An aspartate sits amid a run of acidic residues near the C-terminus of this target, the homolog of the phage PhiH1 repressor protein from Halobacterium salinarum. The binder is an antibody Fv.

Target: MFPIDYHILEFYEDHDIQASPKIVAANIDYDRQYTGRRLKALAEAGLFKREGDGIYSLSDLGRGFLSGEVDPNELEE

Starting design: VH: EVQLVESGGGLVQPGGSLRLSCAASGYISSYSSIHWVRQAPGKGLEWVARVKLSDGETSYNQKFKGRFTLSVDNSKNTAYLQMNSLRAEDTAVYYCARGTMRWWGQGTLVTVSS VL: DIQMTQSPSSLSASVGDRVTITCRSSQSIIIANLFDALHWYQQKPGKAPKLLIYTADRLQSGVPSRFSGSGSGTDFTLTISSLQPEDFATYFCSQAKSFPLTFGQGTKVEIK

Predicted complex (target, then binder):
């Protein structure tokens, strides 16, 4: 996990939103391309869902991870 | 504020049985699990098992499989650790823990002696 | 099974000292190429363990900022930047990558 990953996760949790990497990057003050790469990696781990057209939302696993309820071995590689 | 309460510890003879309970309160998700961890007097921590509260899915430390069995009453958010064929080396404080061992109960003492 | 080895087994230090405790896993405990499933606990006599650090470097809510965690893969460190009298305790690391979950043997910190 990189520092940006926590900012991404917290942004989606705080706003309960579907958003593109462009929107996320603007709100957490990070580079758009970097934010997009991290969102892709986090989605591949199961923490986000892809809604189509470059839009992401926090998955149920992602919410459980943020709340501290998910055992680490529940996450996909 | 304690969100986990263990009970059921006590003195038991070798070969005997006890059932421990862990009552959980607060937010419960489909991923919520109760872990049991034990600590013999003056010793370190040893993970025993875990159970998911929503569906009863279990994972055991193989050391205890066959003697220890977990179950759940998800209507009460309570996990049970059934301990059979107890031995002197099972003497320990038994903790339940939640949220990948983020929150711990106070522990309940199990003493196995003749 | 993943073995967790802590060092040292015990130490004595003065109030204000910087203290480091190390934990090594027998194999990598990284999850999903994202984070290390390594946790640090403090335990005082007669009490349950208390989580200090989760996922190697994240401070648990309510834990003083003098505690920090670092490391990745197999080698991890807990640091207390300025030891306080209330930090007298035993510290454990644990891995949560795979079952059975396992703990280091503990490090007892005594204050001179």
């Amino acid at each position: 996990m990189f520092p940006i990953d926590y900012h991404i996760l917290e942004f989606y949790e705080d706003h309960d939103i579907q958003a593109s990497p462009k929107i996320v990057a603007a709100n957490i003050d990070y580079d758009r391309q970097y934010t997009g790469r991290r969102l892709k990696a986090l989605a591949e781990a199961g923490l986000f869902k892809r809604e189509g057209d470059g839009i992401y939302s926090l998955s149920d696993l992602g919410r459980g991870f943020l709340s501290g309820e998910v055992d680490p071995n529940e996450l996909e590689e | 504020e304690v969100q986990l309460v263990e009970s059921g510890g006590g003195l038991v003879q070798p070969g005997g049985s006890l059932r421990l309970s862990c009552a959980a309160s607060g937010y419960i998700s489909s991923y919520s699990s109760i872990h049991w961890v034990r600590q013999a007097p003056g010793k370190g921590l040893e993970w025993v098992a875990r159970v998911k509260l929503s569906d009863g899915e279990t994972s055991y430390n193989q050391k205890f499989k066959g003697r220890f069995t977990l179950s759940v009453d998800n209507s009460k958010n309570t996990a049970y650790l059934q301990m059979n064929s107890l031995r002197a080396e099972d003497t320990a404080v038994y903790y339940c823990a939640r949220g990948t061992m983020r929150w711990w109960g106070q522990g309940t003492l199990v003493t196995v002696s003749s | 099974d993943i073995q967790m080895t802590q060092s040292p087994s015990s130490l004595s230090a003065s109030v204000g000292d910087r203290v480091t405790i190390t934990c090594r896993s027998s194999q990598s405990i990284i999850i999903a190429n994202l984070f290390d499933a390594l946790h640090w606990y403090q335990q005082k006599p007669g009490k349950a363990p208390k989580l200090l650090i989760y996922t190697a470097d994240r401070l648990q809510s309510g834990v003083p900022s003098r505690f920090s965690g670092s490391g990745s893969g197999t080698d991890f460190t807990l640091t207390i930047s300025s030891l306080q009298p209330e930090d007298f305790a035993t510290y454990f690391c644990s891995q949560a990558k795979s079952f059975p979950l396992t703990f280091g043997q503990g490090t007892k910190v005594e204050i001179k």

Numbering runs sequentially along each chain, with no antibody scheme. All structures and binding outcomes here are computed, not measured.

The aspartate is the target's D71. It and the neighboring E69 and E74 face basic and polar heavy-chain residues, while the light chain covers a hydrophobic patch around the target's M1, F65, P72 and L75. The starting design is the first lead.

## Light-chain 34 and 58

What are light-chain L34S and R58A likely to do to binding? Likely diminish it. In the lead, L34 lies against the target's M1, L42 and A45, and R58 touches Y6 and forms a salt bridge with E10. Smaller side chains plausibly give up both hydrophobic cover and charge pairing, though the candidate has no reliable pose to check.

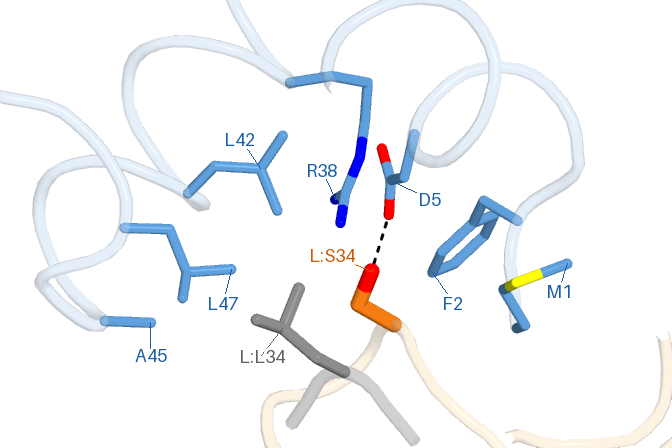
Light-chain L34S near the target's M1, L42 and A45, with the old side chain gray, the new one orange and target residues blue. Dashes in these pictures mark polar contacts in a single prediction; only those that persist from model to model count as bonds in the text.

## Heavy-chain 31, light-chain 99

With heavy-chain Y31N and light-chain F99P, is predicted binding tighter, looser or the same? Looser. Y31 rests on the target's L61 and V70, and F99 on its N73. Losing either aromatic ring could matter, but the new placement is uncertain.

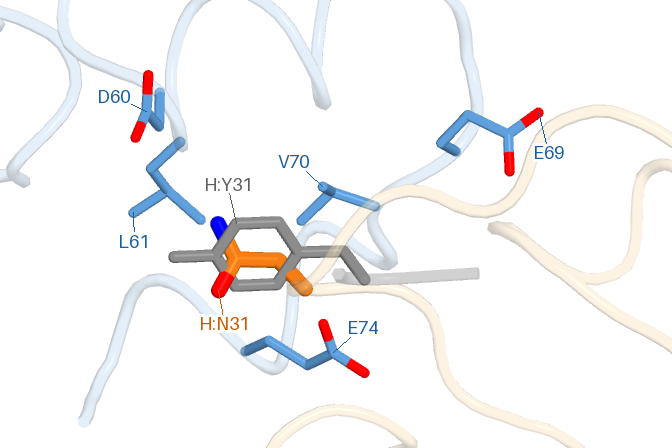
Heavy-chain Y31N beside the target's L61 and V70.

## Heavy-chain 100

Does heavy-chain T100D make a weaker predicted binder? No, a stronger one, and it becomes the current lead. Threonine touches the target's D71 and P72. Aspartate keeps P72, leaves D71 and settles against G68 with a backbone-to-backbone hydrogen bond, while light-chain A37 loses P72. Since the new bond uses the backbone, the gain may come from how CDR-H3 sits, rather than from adding charge beside an acidic surface.

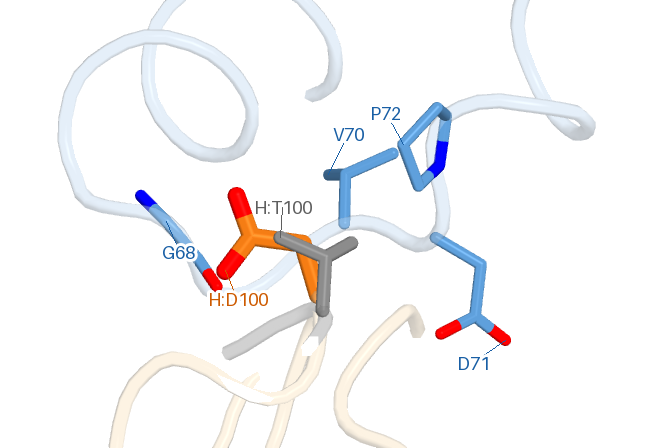
Heavy-chain T100D with the target's G68, D71 and P72.

## Heavy-chain 100, light-chain 31

How would binding shift with heavy-chain D100N and light-chain I31L? It would likely weaken sharply. D100 holds the target's G68, and I31 touches its L75. Both edits are conservative, yet no dependable pose emerges, and the old contacts do not explain so large a drop.

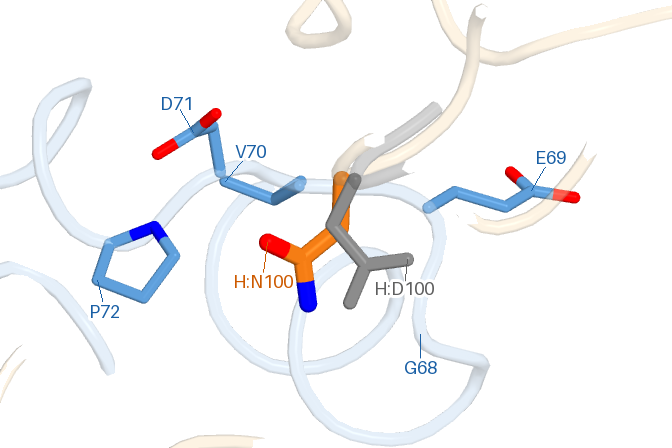
Heavy-chain D100N near the target's G68 and P72.

## Heavy-chain 102, light-chain 99

What are heavy-chain R102M and light-chain F99L likely to do to binding? Likely diminish it greatly. R102 lies against the target's G68, and F99 against its N73. Removing a positive charge near acidic residues may hurt, as may losing the ring, but no trustworthy pose settles it.

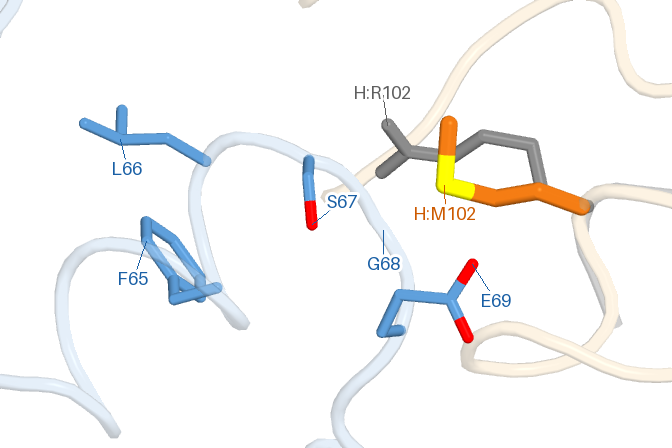
Heavy-chain R102M, laid onto the earlier design's pose, near the target's G68 and E69.

## Light-chain 34 and 35

Tighter, looser or the same: what is the predicted verdict on light-chain L34M and F35W? Much looser. These CDR-L1 neighbors share the target's M1, with L34 also reaching L42, and F35 covering F65, P72 and L75. Both replacements are hydrophobic, so shape may be the problem, although the binder cannot be placed with confidence.

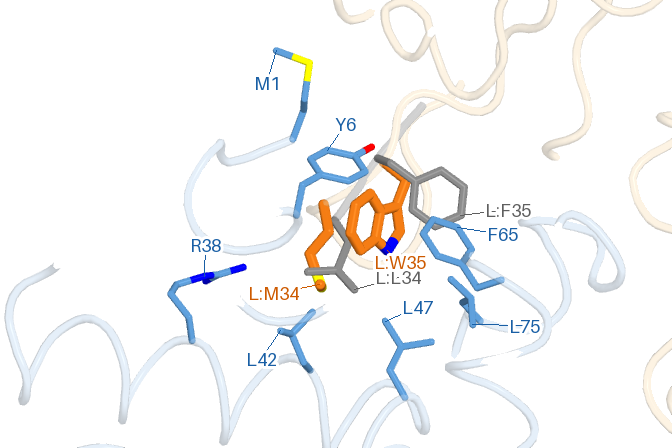
Light-chain L34M and F35W among the target's M1, L42, F65 and L75.

## Heavy-chain 33 and 99

Do heavy-chain S33Q and G99S weaken predicted binding? Yes, greatly. In the current lead, S33 hydrogen-bonds to the target's D71, and G99 just grazes G68, E69 and D71. Larger residues may crowd this close approach, but the resulting geometry is unclear.

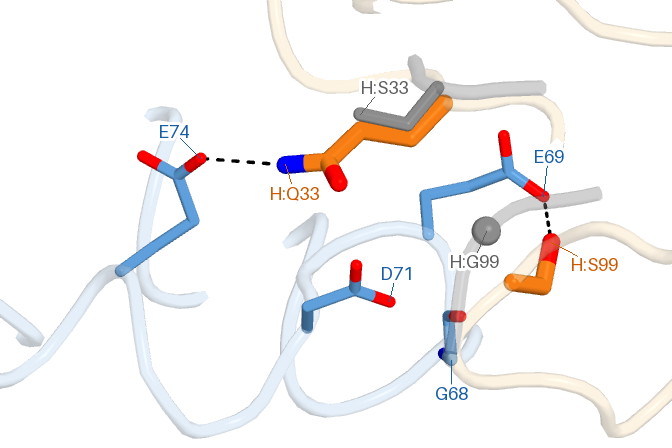
Heavy-chain G99S and S33Q near the target's G68, E69 and D71.

## Light-chain 54 and 96

How would binding shift with light-chain Y54W and A96L? It would probably strengthen, so both edits enter the current lead. Y54, a framework residue, has no consistent contact, whereas tryptophan reaches the target's F65 and L66. Light-chain T55 now meets F65 too. In CDR-L3, leucine keeps alanine's contact with the target's P72. Fuller hydrophobic cover is a plausible reason, though neither edit can be credited alone.

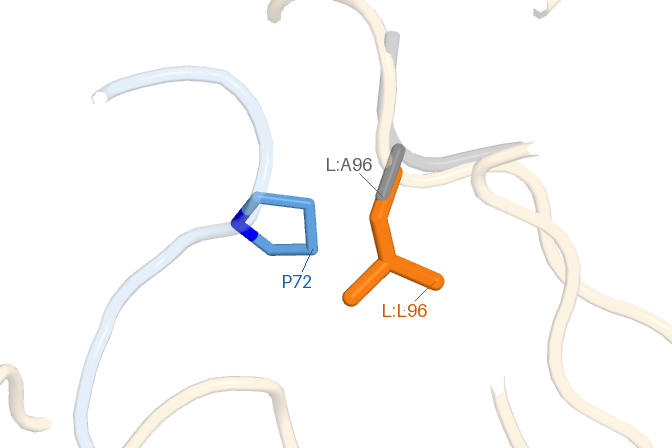
Light-chain A96L against the target's P72.

## Light-chain 34 and 101

What are light-chain L34F and L101Y likely to do to binding? Likely little, and the current lead stays. Phenylalanine keeps the target's L42 and adds D5, L9, L47 and F65, but loses A45 and the backbone bond to M1. Where L101 only brushes the target's N73, tyrosine hydrogen-bonds to that residue's backbone and to D71. Heavy-chain S33 and H35 meanwhile lose their bonds to D71, so gains and losses may cancel.

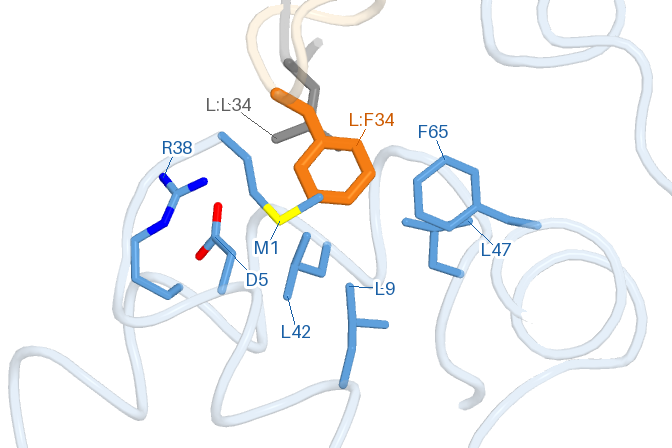
Light-chain L34F among the target's D5, L9, L42, L47 and F65.

## Light-chain 35

Is light-chain F35V predicted to bind tighter, looser or the same? About the same, so it is not adopted here. Valine gives up the target's P72 but keeps M1, F65 and L75, and light-chain W54 gains the target's Y6. A small hydrophobic side chain apparently suffices.

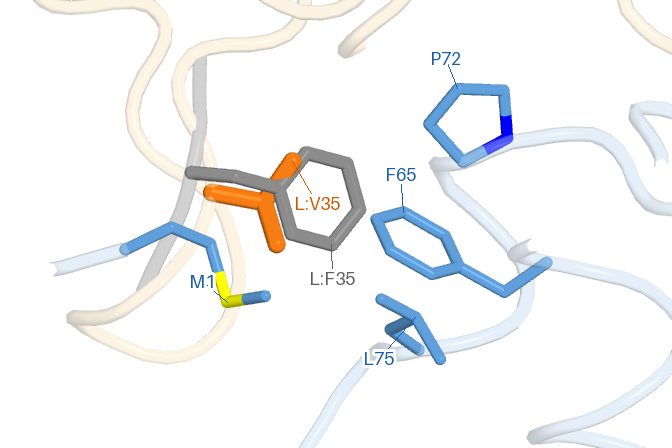
Light-chain F35V with the target's M1, F65, P72 and L75.

## Heavy-chain 99

Does heavy-chain G99H make a weaker predicted binder? Yes, far weaker, with no credible pose. As the only edit, it accounts for the drop. Glycine skims the target's G68, E69 and D71, so a side chain may lack room or distort CDR-H3. That would also fit the earlier result with serine.

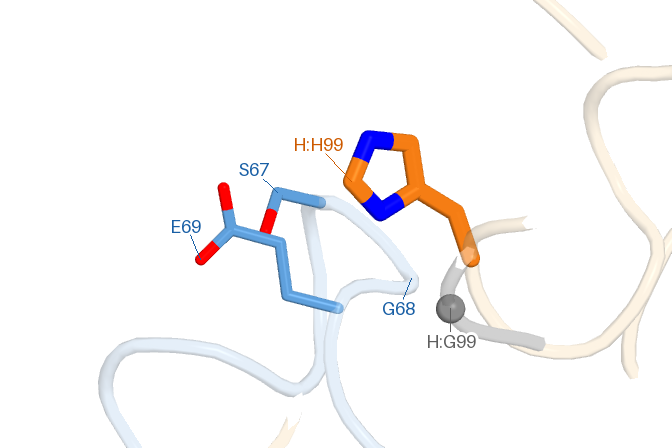
Heavy-chain G99H near the target's S67, G68 and E69.

## Heavy-chain 98, light-chain 97

How would binding shift with heavy-chain R98T and light-chain K97P? It would likely weaken sharply. R98 forms a salt bridge with the target's E69, and K97 with its E76. Neither replacement can pair with an acid, and proline may also bend CDR-L3, though no firm pose shows this.

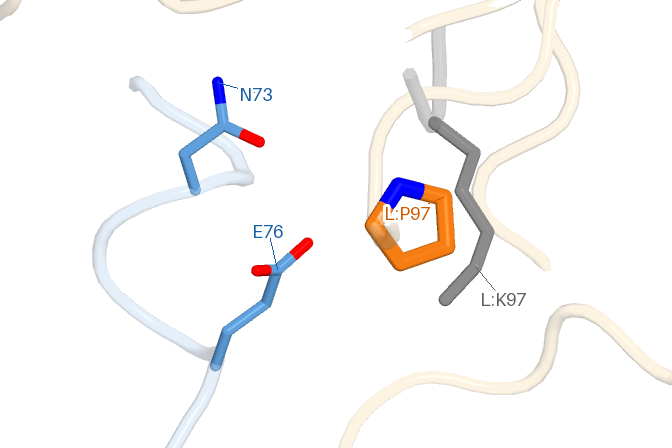
Light-chain K97P near the target's N73 and E76.

## Heavy-chain 100, light-chain 99

What are heavy-chain D100M and light-chain F99S likely to do to binding? Likely diminish it greatly, leaving the pose uncertain. D100 sits against the target's G68 and P72, and F99 against its N73. Methionine may unsettle the loop, and serine offers little surface. Both positions have appeared in other weakened pairs, so either could be responsible.

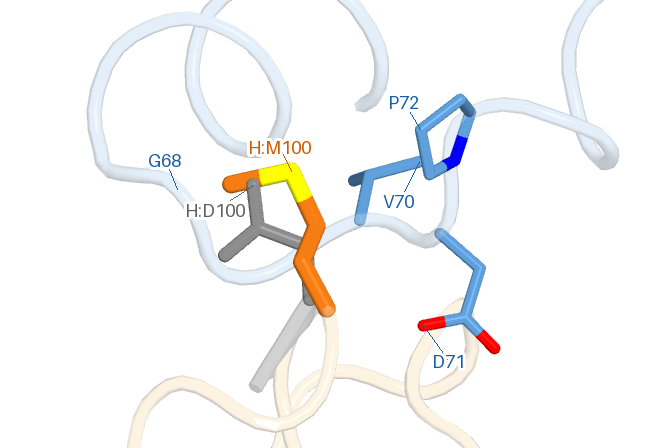
Heavy-chain D100M near the target's G68 and P72.

## Heavy-chain 31, light-chain 58

For heavy-chain Y31H and light-chain R58N, is predicted binding tighter, looser or the same? Looser. Tyrosine spans the target's D60, L61 and V70, while histidine retains only V70. Asparagine, like arginine, touches the target's Y6. The contacts point toward the smaller ring, although the lost positive charge could contribute.

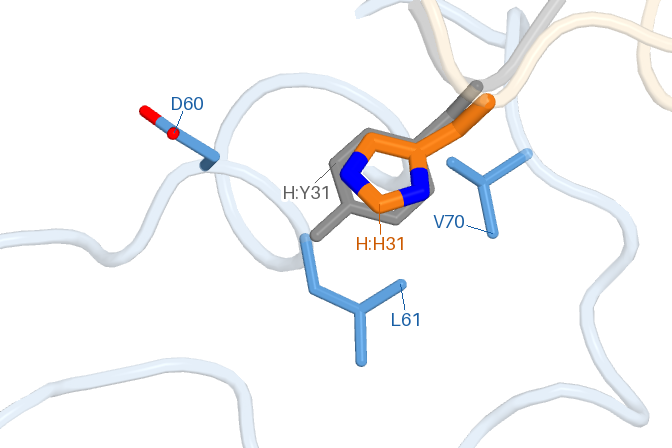
Heavy-chain Y31H with the target's D60, L61 and V70.

## Light-chain 34 and 97

Do light-chain L34W and K97N weaken predicted binding? Yes, greatly, and no convincing pose remains. L34 bonds to the target's M1 backbone and nestles against L42 and A45, while K97 pairs with E76. Phenylalanine was accommodated at 34, so any crowding would reflect tryptophan's extra bulk. The lost salt bridge is another possible cause.

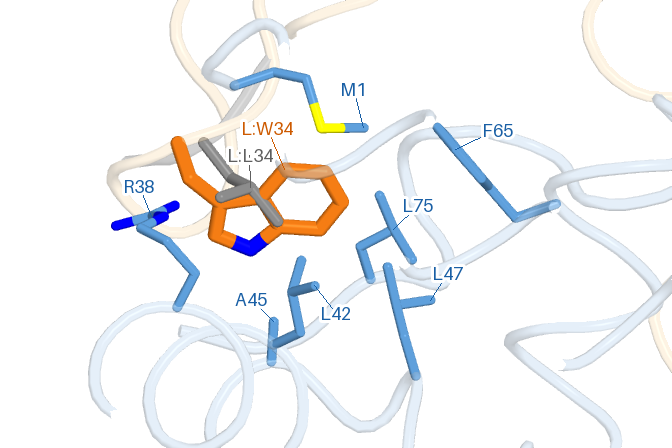
Light-chain L34W near the target's M1, L42 and A45.

## Light-chain 35 and 101

How would binding shift with light-chain F35V and L101Y? It would probably strengthen, and both edits are kept. Valine again releases the target's P72 and holds M1, F65 and L75. Tyrosine replaces a glancing contact with packing and hydrogen bonds to the target's D71 and N73.

Light-chain A32 gains a backbone hydrogen bond to the target's E77, and light-chain A37 regains P72. Heavy-chain S33 lets go of the target's D71, heavy-chain D100 of P72, and light-chain F99 of N73. Since F35V alone changes little, tyrosine appears to make the difference, perhaps only in valine's company.

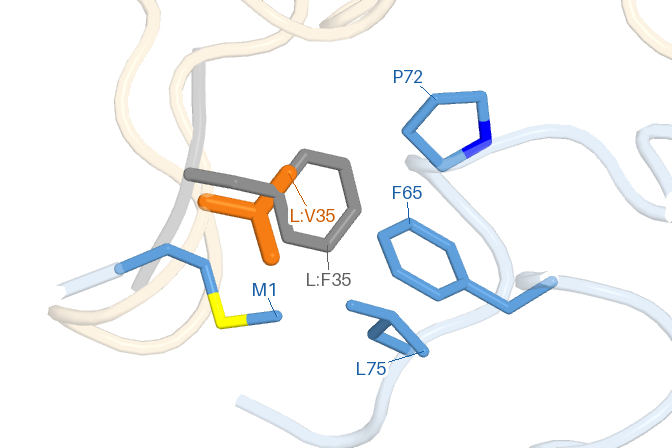
Light-chain F35V beside the target's M1, F65 and L75.

## What the target asks of a binder

The best design carries heavy-chain T100D and light-chain F35V, Y54W, A96L and L101Y. It is predicted to bind far better than the start, with a confidently modelled interface.

Final design: VH: EVQLVESGGGLVQPGGSLRLSCAASGYISSYSSIHWVRQAPGKGLEWVARVKLSDGETSYNQKFKGRFTLSVDNSKNTAYLQMNSLRAEDTAVYYCARGDMRWWGQGTLVTVSS VL: DIQMTQSPSSLSASVGDRVTITCRSSQSIIIANLVDALHWYQQKPGKAPKLLIWTADRLQSGVPSRFSGSGSGTDFTLTISSLQPEDFATYFCSQLKSFPYTFGQGTKVEIK

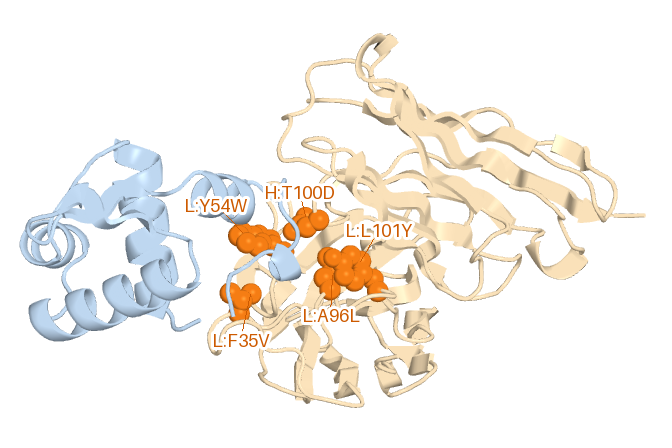
The whole final complex, with the target pale blue, the binder pale orange and side chains that differ from the start as orange spheres.

The predictions favor positive charges and hydrogen-bond donors along the target's acidic stretch. Heavy-chain R98 and S32 meet E69, R50 pairs with D71 and E74, and K52 with E74, while light-chain Y101 bonds to D71 and N73. Beside the target's G68, they favor glycine at heavy-chain 99 and aspartate at 100.

The hydrophobic patch appears to want well-fitted nonpolar side chains: light-chain L34 against the target's M1 and L42, valine or phenylalanine at 35 against F65 and L75, W54 against F65 and L66, and L96 against P72. At the edges, heavy-chain Y31 meets the target's D60, and light-chain R58 its Y6 and E10.

The clearest thing to avoid is bulk at heavy-chain 99. With less certainty, because these edits come in pairs, the predictions also disfavor tryptophan at light-chain 34 or 35, replacing heavy-chain Y31 or light-chain F99, and removing basic residues that face the target's acids.